# Fitting a minibinder to a manganese catalase family protein

A tryptophan on a strand is the landmark of this site, offering a broad ring for packing and a ring nitrogen for hydrogen bonding. It belongs to our target, a manganese catalase family protein from Eubacteriales.

Target sequence: METSSLLQKLDKTPFPEFETEGVNLTYAREMLDNMGGIVSEMSAVALYFYNHLITHDQQEIAEIFEVISIEEMRHLEVFGELALDLGEDPKLLGVYRHAKYWWSPSYNKYPIRLNALLRNAADGERAAIAKYTRQYESITDKGVRIALERIIEDEKRHLEIFELLYRKYVTPTQS

Starting minibinder, 79 residues: RRRRDFDFDELQALFDAIQNGDFNRSIFPALIQMMQEAAGRNPFFDDDDDDGDDDDDDDDQLMEQAQAIMFELMREFIR

The predicted pose of the binder on its target:
Amino acid sequence: METSSLLQKLDKTPFPEFETEGVNLTYAREMLDNMGGIVSEMSAVALYFYNHLITHDQQEIAEIFEVISIEEMRHLEVFGELALDLGEDPKLLGVYRHAKYWWSPSYNKYPIRLNALLRNAADGERAAIAKYTRQYESITDKGVRIALERIIEDEKRHLEIFELLYRKYVTPTQS
Amino acid sequence: RRRRDFDFDELQALFDAIQNGDFNRSIFPALIQMMQEAAGRNPFFDDDDDDGDDDDDDDDQLMEQAQAIMFELMREFIR
């Protein structure tokens, strides 16, 4: 099986070391919501693993969703470590209006047509980039900022890959 | 036992198998389905009657065990 050249766009370097600056429950809850909220790493993991499974007949796309789903699992772990260090129990919980809710697979749509699933994945990456960028701009904890910076760059690379897949498989490049 | 023993022994065996590297990838959709069942009735179904005699307490225990298994599975995928 040939490995897709698009995967070369991923940053494979080790995650940077990060250390929080002490307990901060406001920041901890933001990290929890990054784990299990509507726009969250668990939502991405579930969606991309599903997309990997249903695209098995298109080897390049299936491989890309598999690899990217594993990167989102790494992001989930990082946000869990941050939530714990900042003072929250790192369960798959979203936070809405000061209450916590279990993450649900129903937070995602799961389109099965190729154009829709690629567009949906790209839209999810845009939402994550916007959410994490707002956090990066408002959070002052240096360890959290280091982690967010790397995760935001990873998500931007994911978005680029999904956009390239869309152009390659959904829109005719010869026309 | 006072609590409903909903698949708990099977979940413990699955957790142990994952820690020993004895798993297959089809576990992932099954875990997602278990999480949906445990969570999907009411975002507040874990209200404050937590004495262990109630299906809601068992659903939260099931969710926590399913999450622990999911985290172990993800650790194996990351490695």
């Amino acid at each position: 099986m040939e490995t897709s050249s698009l995967l070369q766009k991923l940053d494979k370097t080790p995650f940077p070391e990060f250390e929080t600056e002490g307990v901060n429950l406001t920041y901890a809850r933001e990290m929890l919501d990054n784990m299990g909220g509507i726009v969250s790493e668990m939502s991405a993991v579930a969606l991309y693993f599903y997309n990997h499974l249903i695209t098995h007949d298109q080897q390049e796309i299936a491989e890309i969703f598999e690899v990217i789903s594993i990167e989102e699992m790494r992001h989930l772990e990082v946000f869990g470590e941050l939530a714990l260090d900042l003072g929250e129990d790192p369960k798959l919980l979203g936070v809405y209006r000061h209450a916590k809710y279990w993450w649900s697979p129903s937070y995602n749509k799961y389109p099965i047509r190729l154009n829709a699933l690629l567009r949906n994945a790209a839209d999810g990456e845009r939402a994550a980039i916007a959410k994490y960028t707002r956090q990066y701009e408002s959070i002052t904890d240096k360890g959290v900022r280091i982690a967010l910076e790397r995760i935001i760059e990873d998500e931007k690379r994911h978005l680029e890959i999904f956009e390239l897949l869309y152009r390659k498989y959904v829109t005719p490049t010869q026309s | 036992r006072r609590r409903r023993d909903f698949d708990f022994d099977e979940l413990q065996a699955l957790f142990d198998a994952i820690q020993n590297g004895d798993f297959n990838r089809s576990i992932f959709p099954a875990l997602i389905q278990m999480m949906q069942e445990a969570a999907g009735r009411n975002p507040f179904f874990d209200d404050d009657d937590d004495d262990g005699d109630d299906d809601d307490d068992d659903d939260d225990q099931l969710m926590e065990q399913a999450q622990a298994i999911m985290f172990e599975l993800m650790r194996e995928f990351i490695r």

No experiment underlies these structures or binding outcomes; all are predictions.

At the start, the binder's second helix lies against target V45, A46, F49 and P105. Its third helix runs from target W102 and L92 to M42 and M73, and the loop between those helices touches target Y101. Each step makes substitutions in the incumbent, the best binder so far, and is judged against it.

## Step 1: R25K/M74F

Q: Hypothetically, would R25K/M74F make this binder worse at binding the target or better?

A: Worse, by prediction. Binder K25 keeps the arginine's hydrogen bond to target H52 and salt bridge to E66. Binder F74 retains the methionine's partners and adds target V45. These contacts do not explain the decline, and the starting design stays.

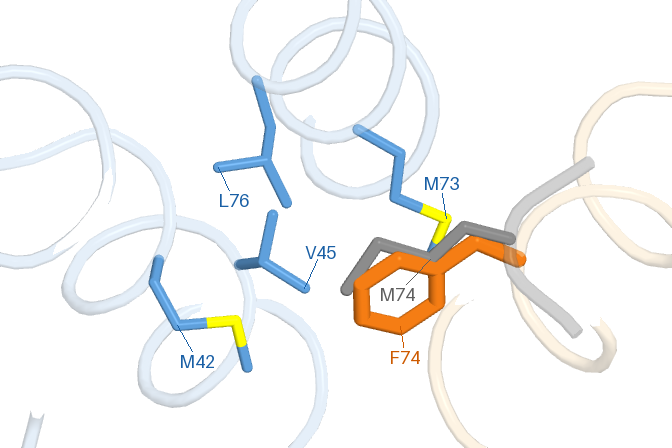
M74F beside target M42, V45, M73 and L76, with the old side chain gray, the new one orange and target residues blue. Dashes in these pictures mark polar contacts in a single prediction; the text goes by what most predictions agree on, which may be fewer bonds.

## Step 2: F28M/M63F/M74I

Q: Does F28M/M63F/M74I favour or disfavour binding to the target?

A: It strongly disfavours predicted binding. In the incumbent, F28 covers target V45, A46 and F49, M63 rests on target W102, and M74 meets target M42, M73 and L76. The variant cannot be placed reliably and is dropped. All the replacements are hydrophobic, which suggests that shape matters too.

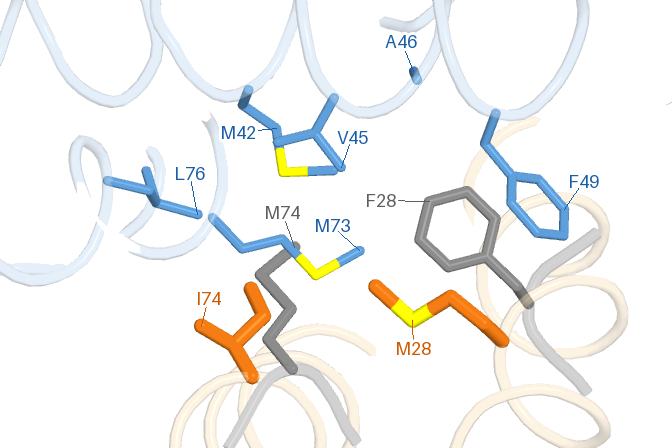
F28M and M74I with target M42, V45, A46, F49, M73 and L76.

## Step 3: R25K/F45Y

Q: Is the R25K/F45Y variant expected to bind less or more avidly than the incumbent?

A: More avidly, and both substitutions carry forward. In the binder's loop, F45 only grazes target W102, whereas Y45 lies against K91, L93, K100 and W102, hydrogen bonds to K91 and pairs backbones with K100. Binder P43 gains a backbone hydrogen bond with target W102, and binder D47 a salt bridge to target K100. Since binder K25 repeats the arginine's contacts, a better seated loop is the likelier cause, though it is not isolated.

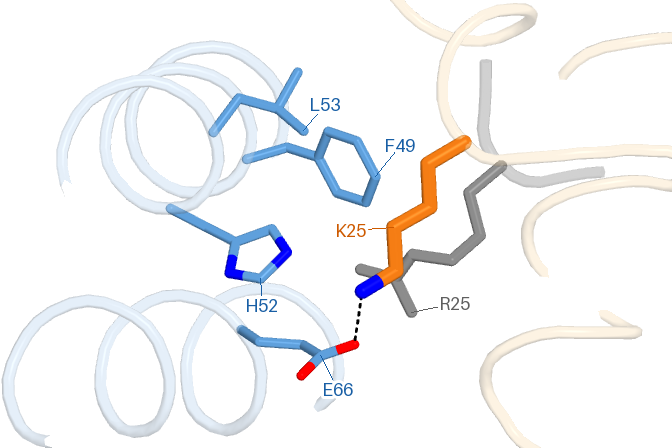
R25K with target F49, H52, L53 and E66.

## Step 4: Y45V/M74F

Q: Would swapping the incumbent for the Y45V/M74F variant improve our hit?

A: No, it is a predicted setback. Binder V45 sits by target S106 and Y107, away from the tyrosine's strand partners, and the new bonds from binder P43 and D47 vanish. Binder F74 touches the same residues as M74, so the displaced loop may be responsible.

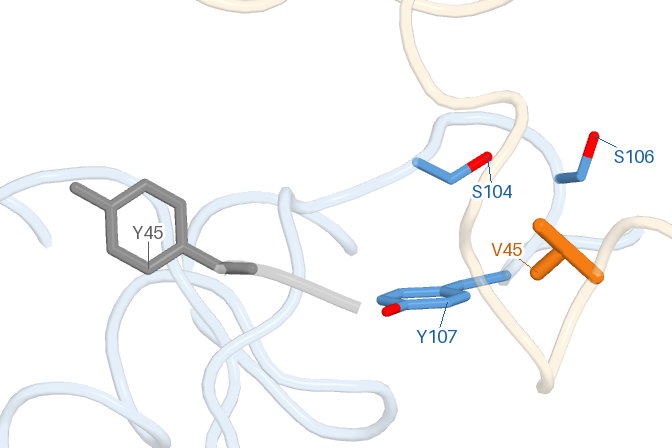
Y45V with target S104, S106 and Y107, the old binder laid onto the new pose.

## Step 5: P43E/M70S

Q: Does P43E/M70S hurt binding?

A: Yes, it badly hurts predicted binding, and no dependable complex emerges. Binder P43 pairs backbones with target W102, and binder M70 leans on target M42. Glutamate may loosen a loop already rich in acids, while serine is probably too short and polar to replace methionine.

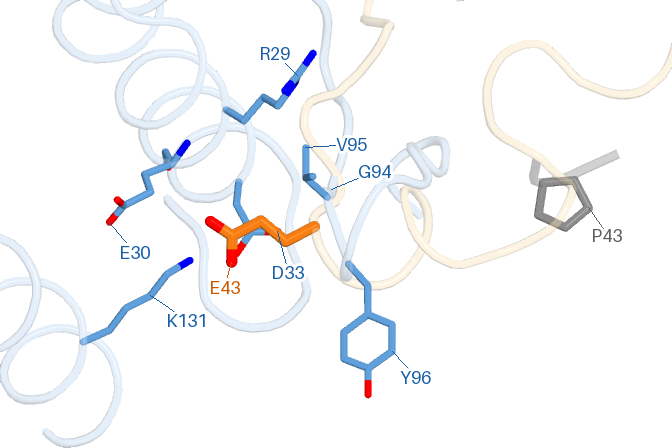
P43E laid onto the earlier design's pose, with target residues including R29, E30, D33 and Y96.

## Step 6: I32L/I78M

Q: Hypothetically, would I32L/I78M make binding worse or better?

A: Better, as modelled, and this becomes the incumbent. On the binder's second helix, L32 keeps target W103 and P105 and also reaches A46. Near the binder's end, M78 meets target M73 and R74, as isoleucine does. Side chains without a branch next to the backbone may settle more easily here, though neither substitution can claim the gain alone.

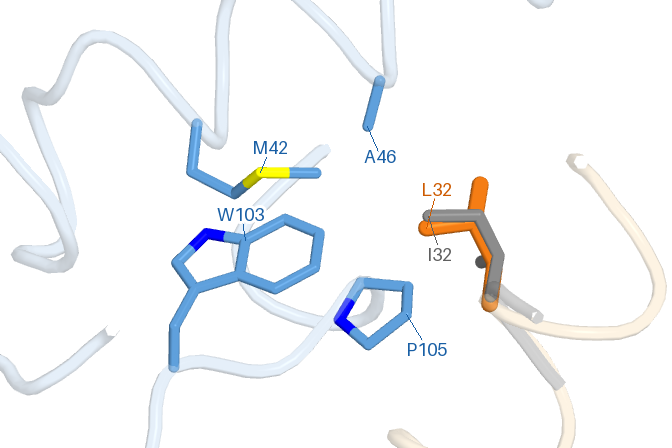
I32L with target M42, A46, W103 and P105.

## Step 7: N24D/M74F/R75K

Q: Does N24D/M74F/R75K favour or disfavour binding?

A: It does neither in the prediction, so the incumbent stays. Binder positions 24 and 75 have no lasting target contact before or after, and F74 adds target V45. Phenylalanine at 74 thus seems tolerable in this setting, although its extra contact brings no evident reward.

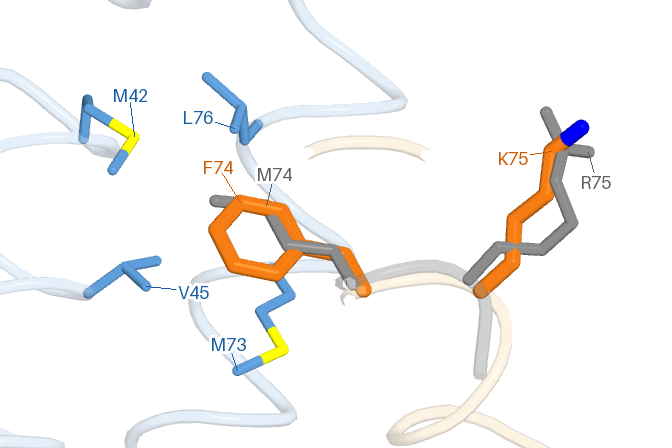
M74F and R75K with target M42, V45, M73 and L76.

## Step 8: P29A/E64L/F77W

Q: Can you tell whether the P29A/E64L/F77W variant binds less or more avidly than the incumbent?

A: More avidly, by computation, and all three are kept. Binder A29 gives up proline's contact with target L53. Binder L64 meets target K91 and W102 just as glutamate does, while binder W77 keeps target M73 and trades F49 for I70. Alanine may steady the helix, leucine may better suit the target's tryptophan ring, and W77 offers more nonpolar surface, but their shares cannot be separated.

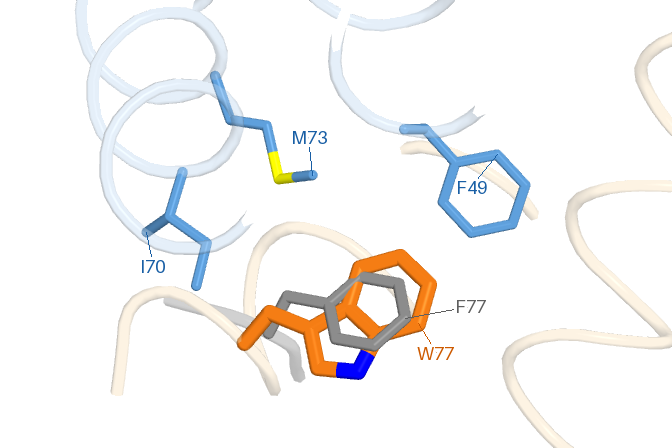
F77W with target F49, I70 and M73.

## Step 9: L14I/M78Q

Q: Would swapping the incumbent for the L14I/M78Q variant improve our hit?

A: No, it is a lateral change in predicted binding and is not kept. On the binder's first helix, L14 touches target F49, Y50 and L53, but I14 only brushes L53. Binder Q78 retains target M73 and R74 while losing I70 and the backbone's hydrogen bond to R74. Those lost contacts appear dispensable.

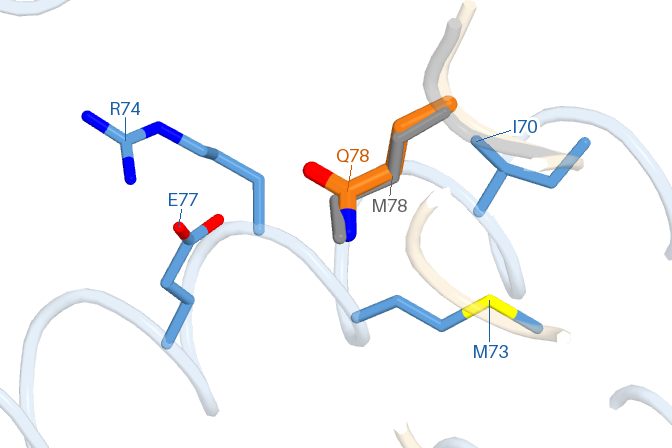
M78Q with target I70, M73, R74 and E77.

## Step 10: L14I/F71Y

Q: Does L14I/F71Y hurt binding?

A: No, computed binding is essentially unchanged, and the incumbent remains. Binder I14 again withdraws from the target at no clear cost. Binder Y71 rests on target L92 as phenylalanine does, with no hydrogen bond to the target from its added hydroxyl.

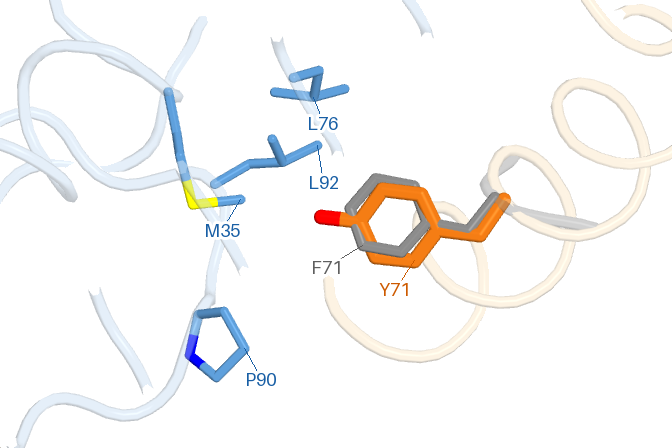
F71Y with target M35, L76, P90 and L92.

## Step 11: E10R/M70Q/M78E

Q: Hypothetically, would E10R/M70Q/M78E make binding worse or better?

A: Far worse, by prediction, with no trustworthy placement. Binder E10 hardly reaches target Y110, but M70 covers target M42 and M78 lies on target I70, M73 and R74. Polar replacements probably suit these largely nonpolar contacts poorly. As in step 5, losing binder M70 accompanies a collapse.

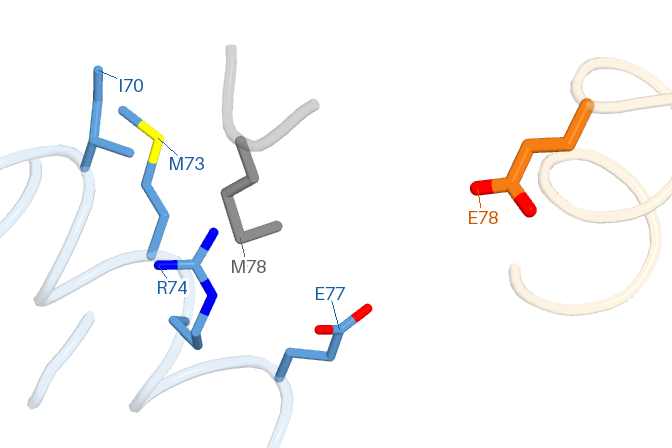
M78E laid onto the earlier design's pose, with target I70, M73, R74 and E77.

## Step 12: E10R/D16A

Q: Does E10R/D16A favour or disfavour binding?

A: It does neither, as modelled, and is set aside. Both positions lie on the binder's first helix and have little or no target contact in either form. This tolerance of E10R points toward the methionine substitutions as the trouble in step 11.

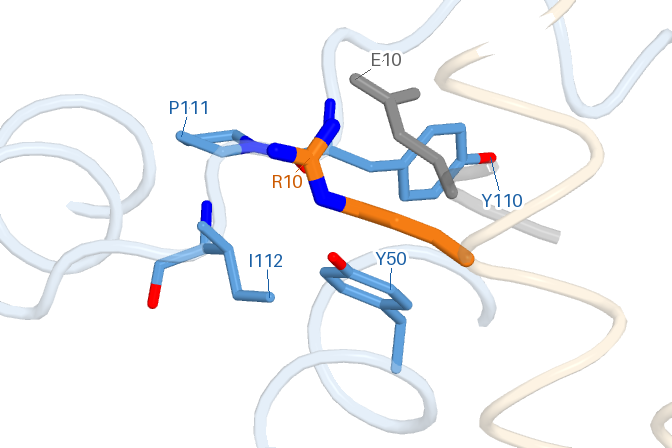
E10R with target Y50, Y110, P111 and I112.

## Step 13: K25F/M78S

Q: Is the K25F/M78S variant expected to bind less or more avidly than the incumbent?

A: Far less avidly. Binder F25 moves to target Y50 and L53, and its ring cannot reproduce lysine's bonds to H52 and E66. Binder S78 touches only target I70. Given that glutamine is tolerated at 78, the lost polar bonds are a plausible cause, though serine's short reach may contribute.

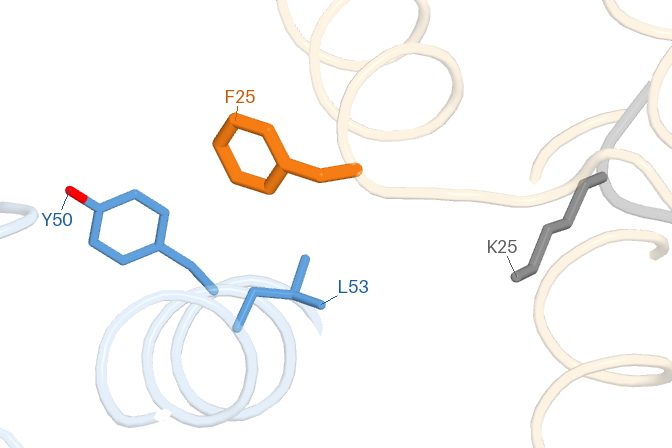
K25F with target Y50 and L53, the old binder laid onto the new pose.

## Step 14: Q36E/M74Y

Q: Would swapping the incumbent for the Q36E/M74Y variant improve our hit?

A: No, it is a large predicted setback. Binder E36 keeps target P105 and gains a hydrogen bond to S106. Binder Y74, however, retains target M73 but loses M42 and L76, and binder F71 and M78 also shed contacts. Since phenylalanine can be tolerated at 74, tyrosine's hydroxyl may be what this hydrophobic patch cannot accommodate.

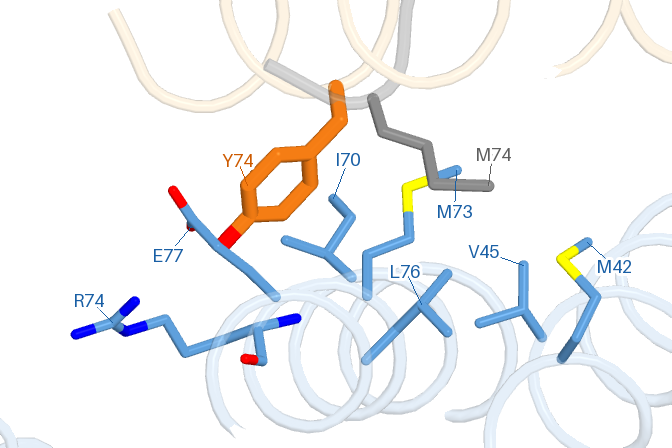
M74Y with target residues including M42, V45, M73 and L76.

## Step 15: K25P/Y45V

Q: Does K25P/Y45V hurt binding?

A: Yes, it severely hurts modelled binding. Binder P25 loses the bonds to target H52 and E66, and proline may also disturb the helix. This time binder V45 stays on the strand, keeping its backbone bond with target K100 but losing K91. That casts more suspicion on position 25, although valine also features in the decline at step 4.

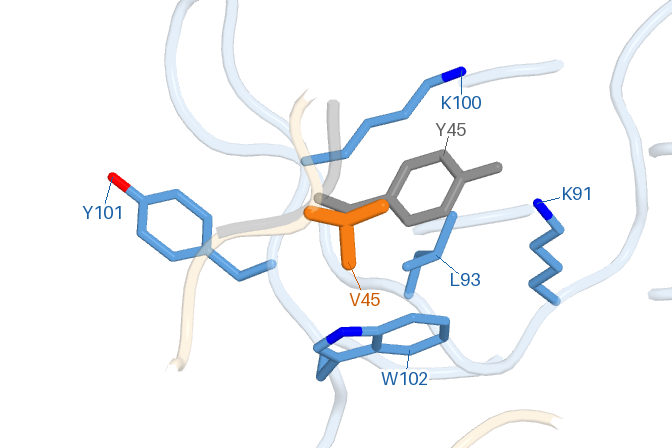
Y45V with target K91, L93, K100, Y101 and W102.

## Step 16: F28L/Q67V

Q: Hypothetically, would F28L/Q67V make binding worse or better?

A: Much worse, by computation. Binder L28 keeps target F49 but no longer reaches V45. Binder V67 still touches target L92, yet its side chain cannot make glutamine's hydrogen bonds to the backbone of P90 and L92. Binder K25 also loses its salt bridge to target E66, so both helices may be less well anchored.

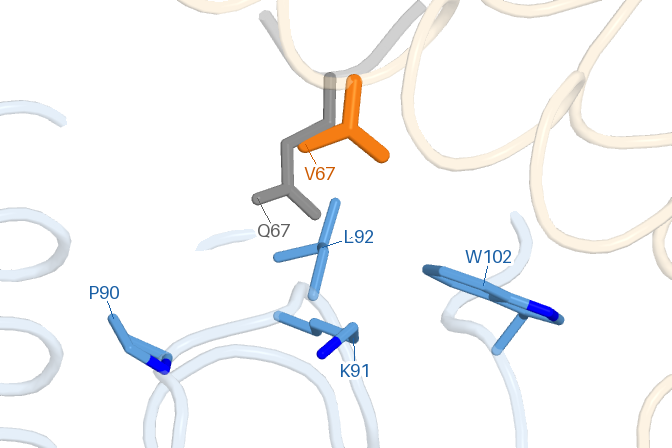
Q67V with target P90, K91, L92 and W102.

## Step 17: F28A/M74L

Q: Does F28A/M74L favour or disfavour binding?

A: It greatly disfavours predicted binding, leaving the binder's position uncertain. Alanine removes the ring that spans target V45 and F49, and branched leucine may fit target M42, M73 and L76 less well than flexible methionine. Either loss could matter, and neither substitution is kept.

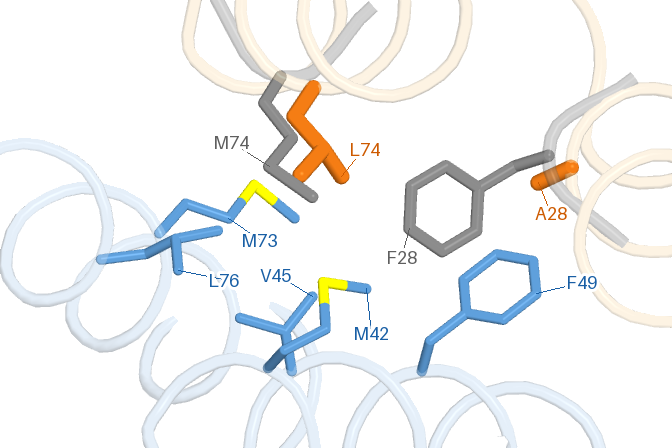
M74L and F28A with target M42, V45, F49, M73 and L76.

## The final design

The overall best is the step 8 design, which carries R25K/P29A/I32L/F45Y/E64L/F77W/I78M. It is predicted to bind far better than the start, and its interface is modelled with confidence.

Final sequence: RRRRDFDFDELQALFDAIQNGDFNKSIFAALLQMMQEAAGRNPFYDDDDDDGDDDDDDDDQLMLQAQAIMFELMREWMR

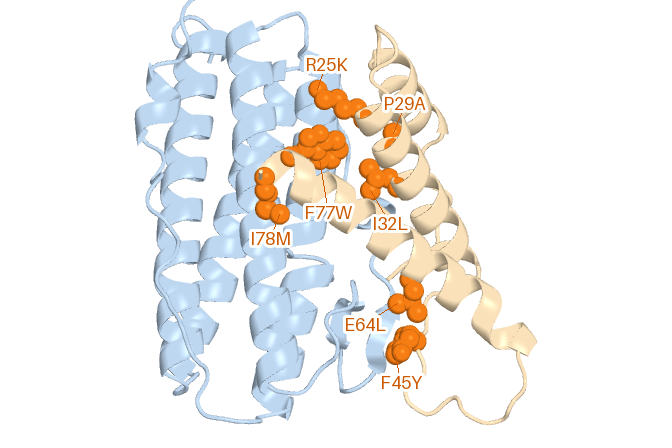
The whole final complex, with the target pale blue, the binder pale orange and side chains that differ from the start as orange spheres.

## What this target wants

Because substitutions always come in groups, these preferences are inferences. On the binder's second helix, the predictions favour a long, positive side chain at 25 for target H52 and E66, phenylalanine at 28 over target V45 and F49, and leucine at 32 against target A46, W103 and P105.

In the binder's loop, they favour tyrosine at 45 against the target's strands, supported by backbone pairing from P43 and a salt bridge from D47 to target K100.

On the third helix, they favour glutamine at 67 to bond with the target backbone at P90 and L92, and methionines at 70 and 74 against target M42. Binder L64 beside target W102, and binder W77 and M78 over target I70 and M73, complete this mostly nonpolar face.

Binder positions 10, 14, 16, 24 and 75 appear tolerant of the substitutions tried. The predictions argue against removing the charge at 25, shrinking the rings at 28 or 45, giving up the hydrogen bonds at 67, or placing polar groups at 70 or 74.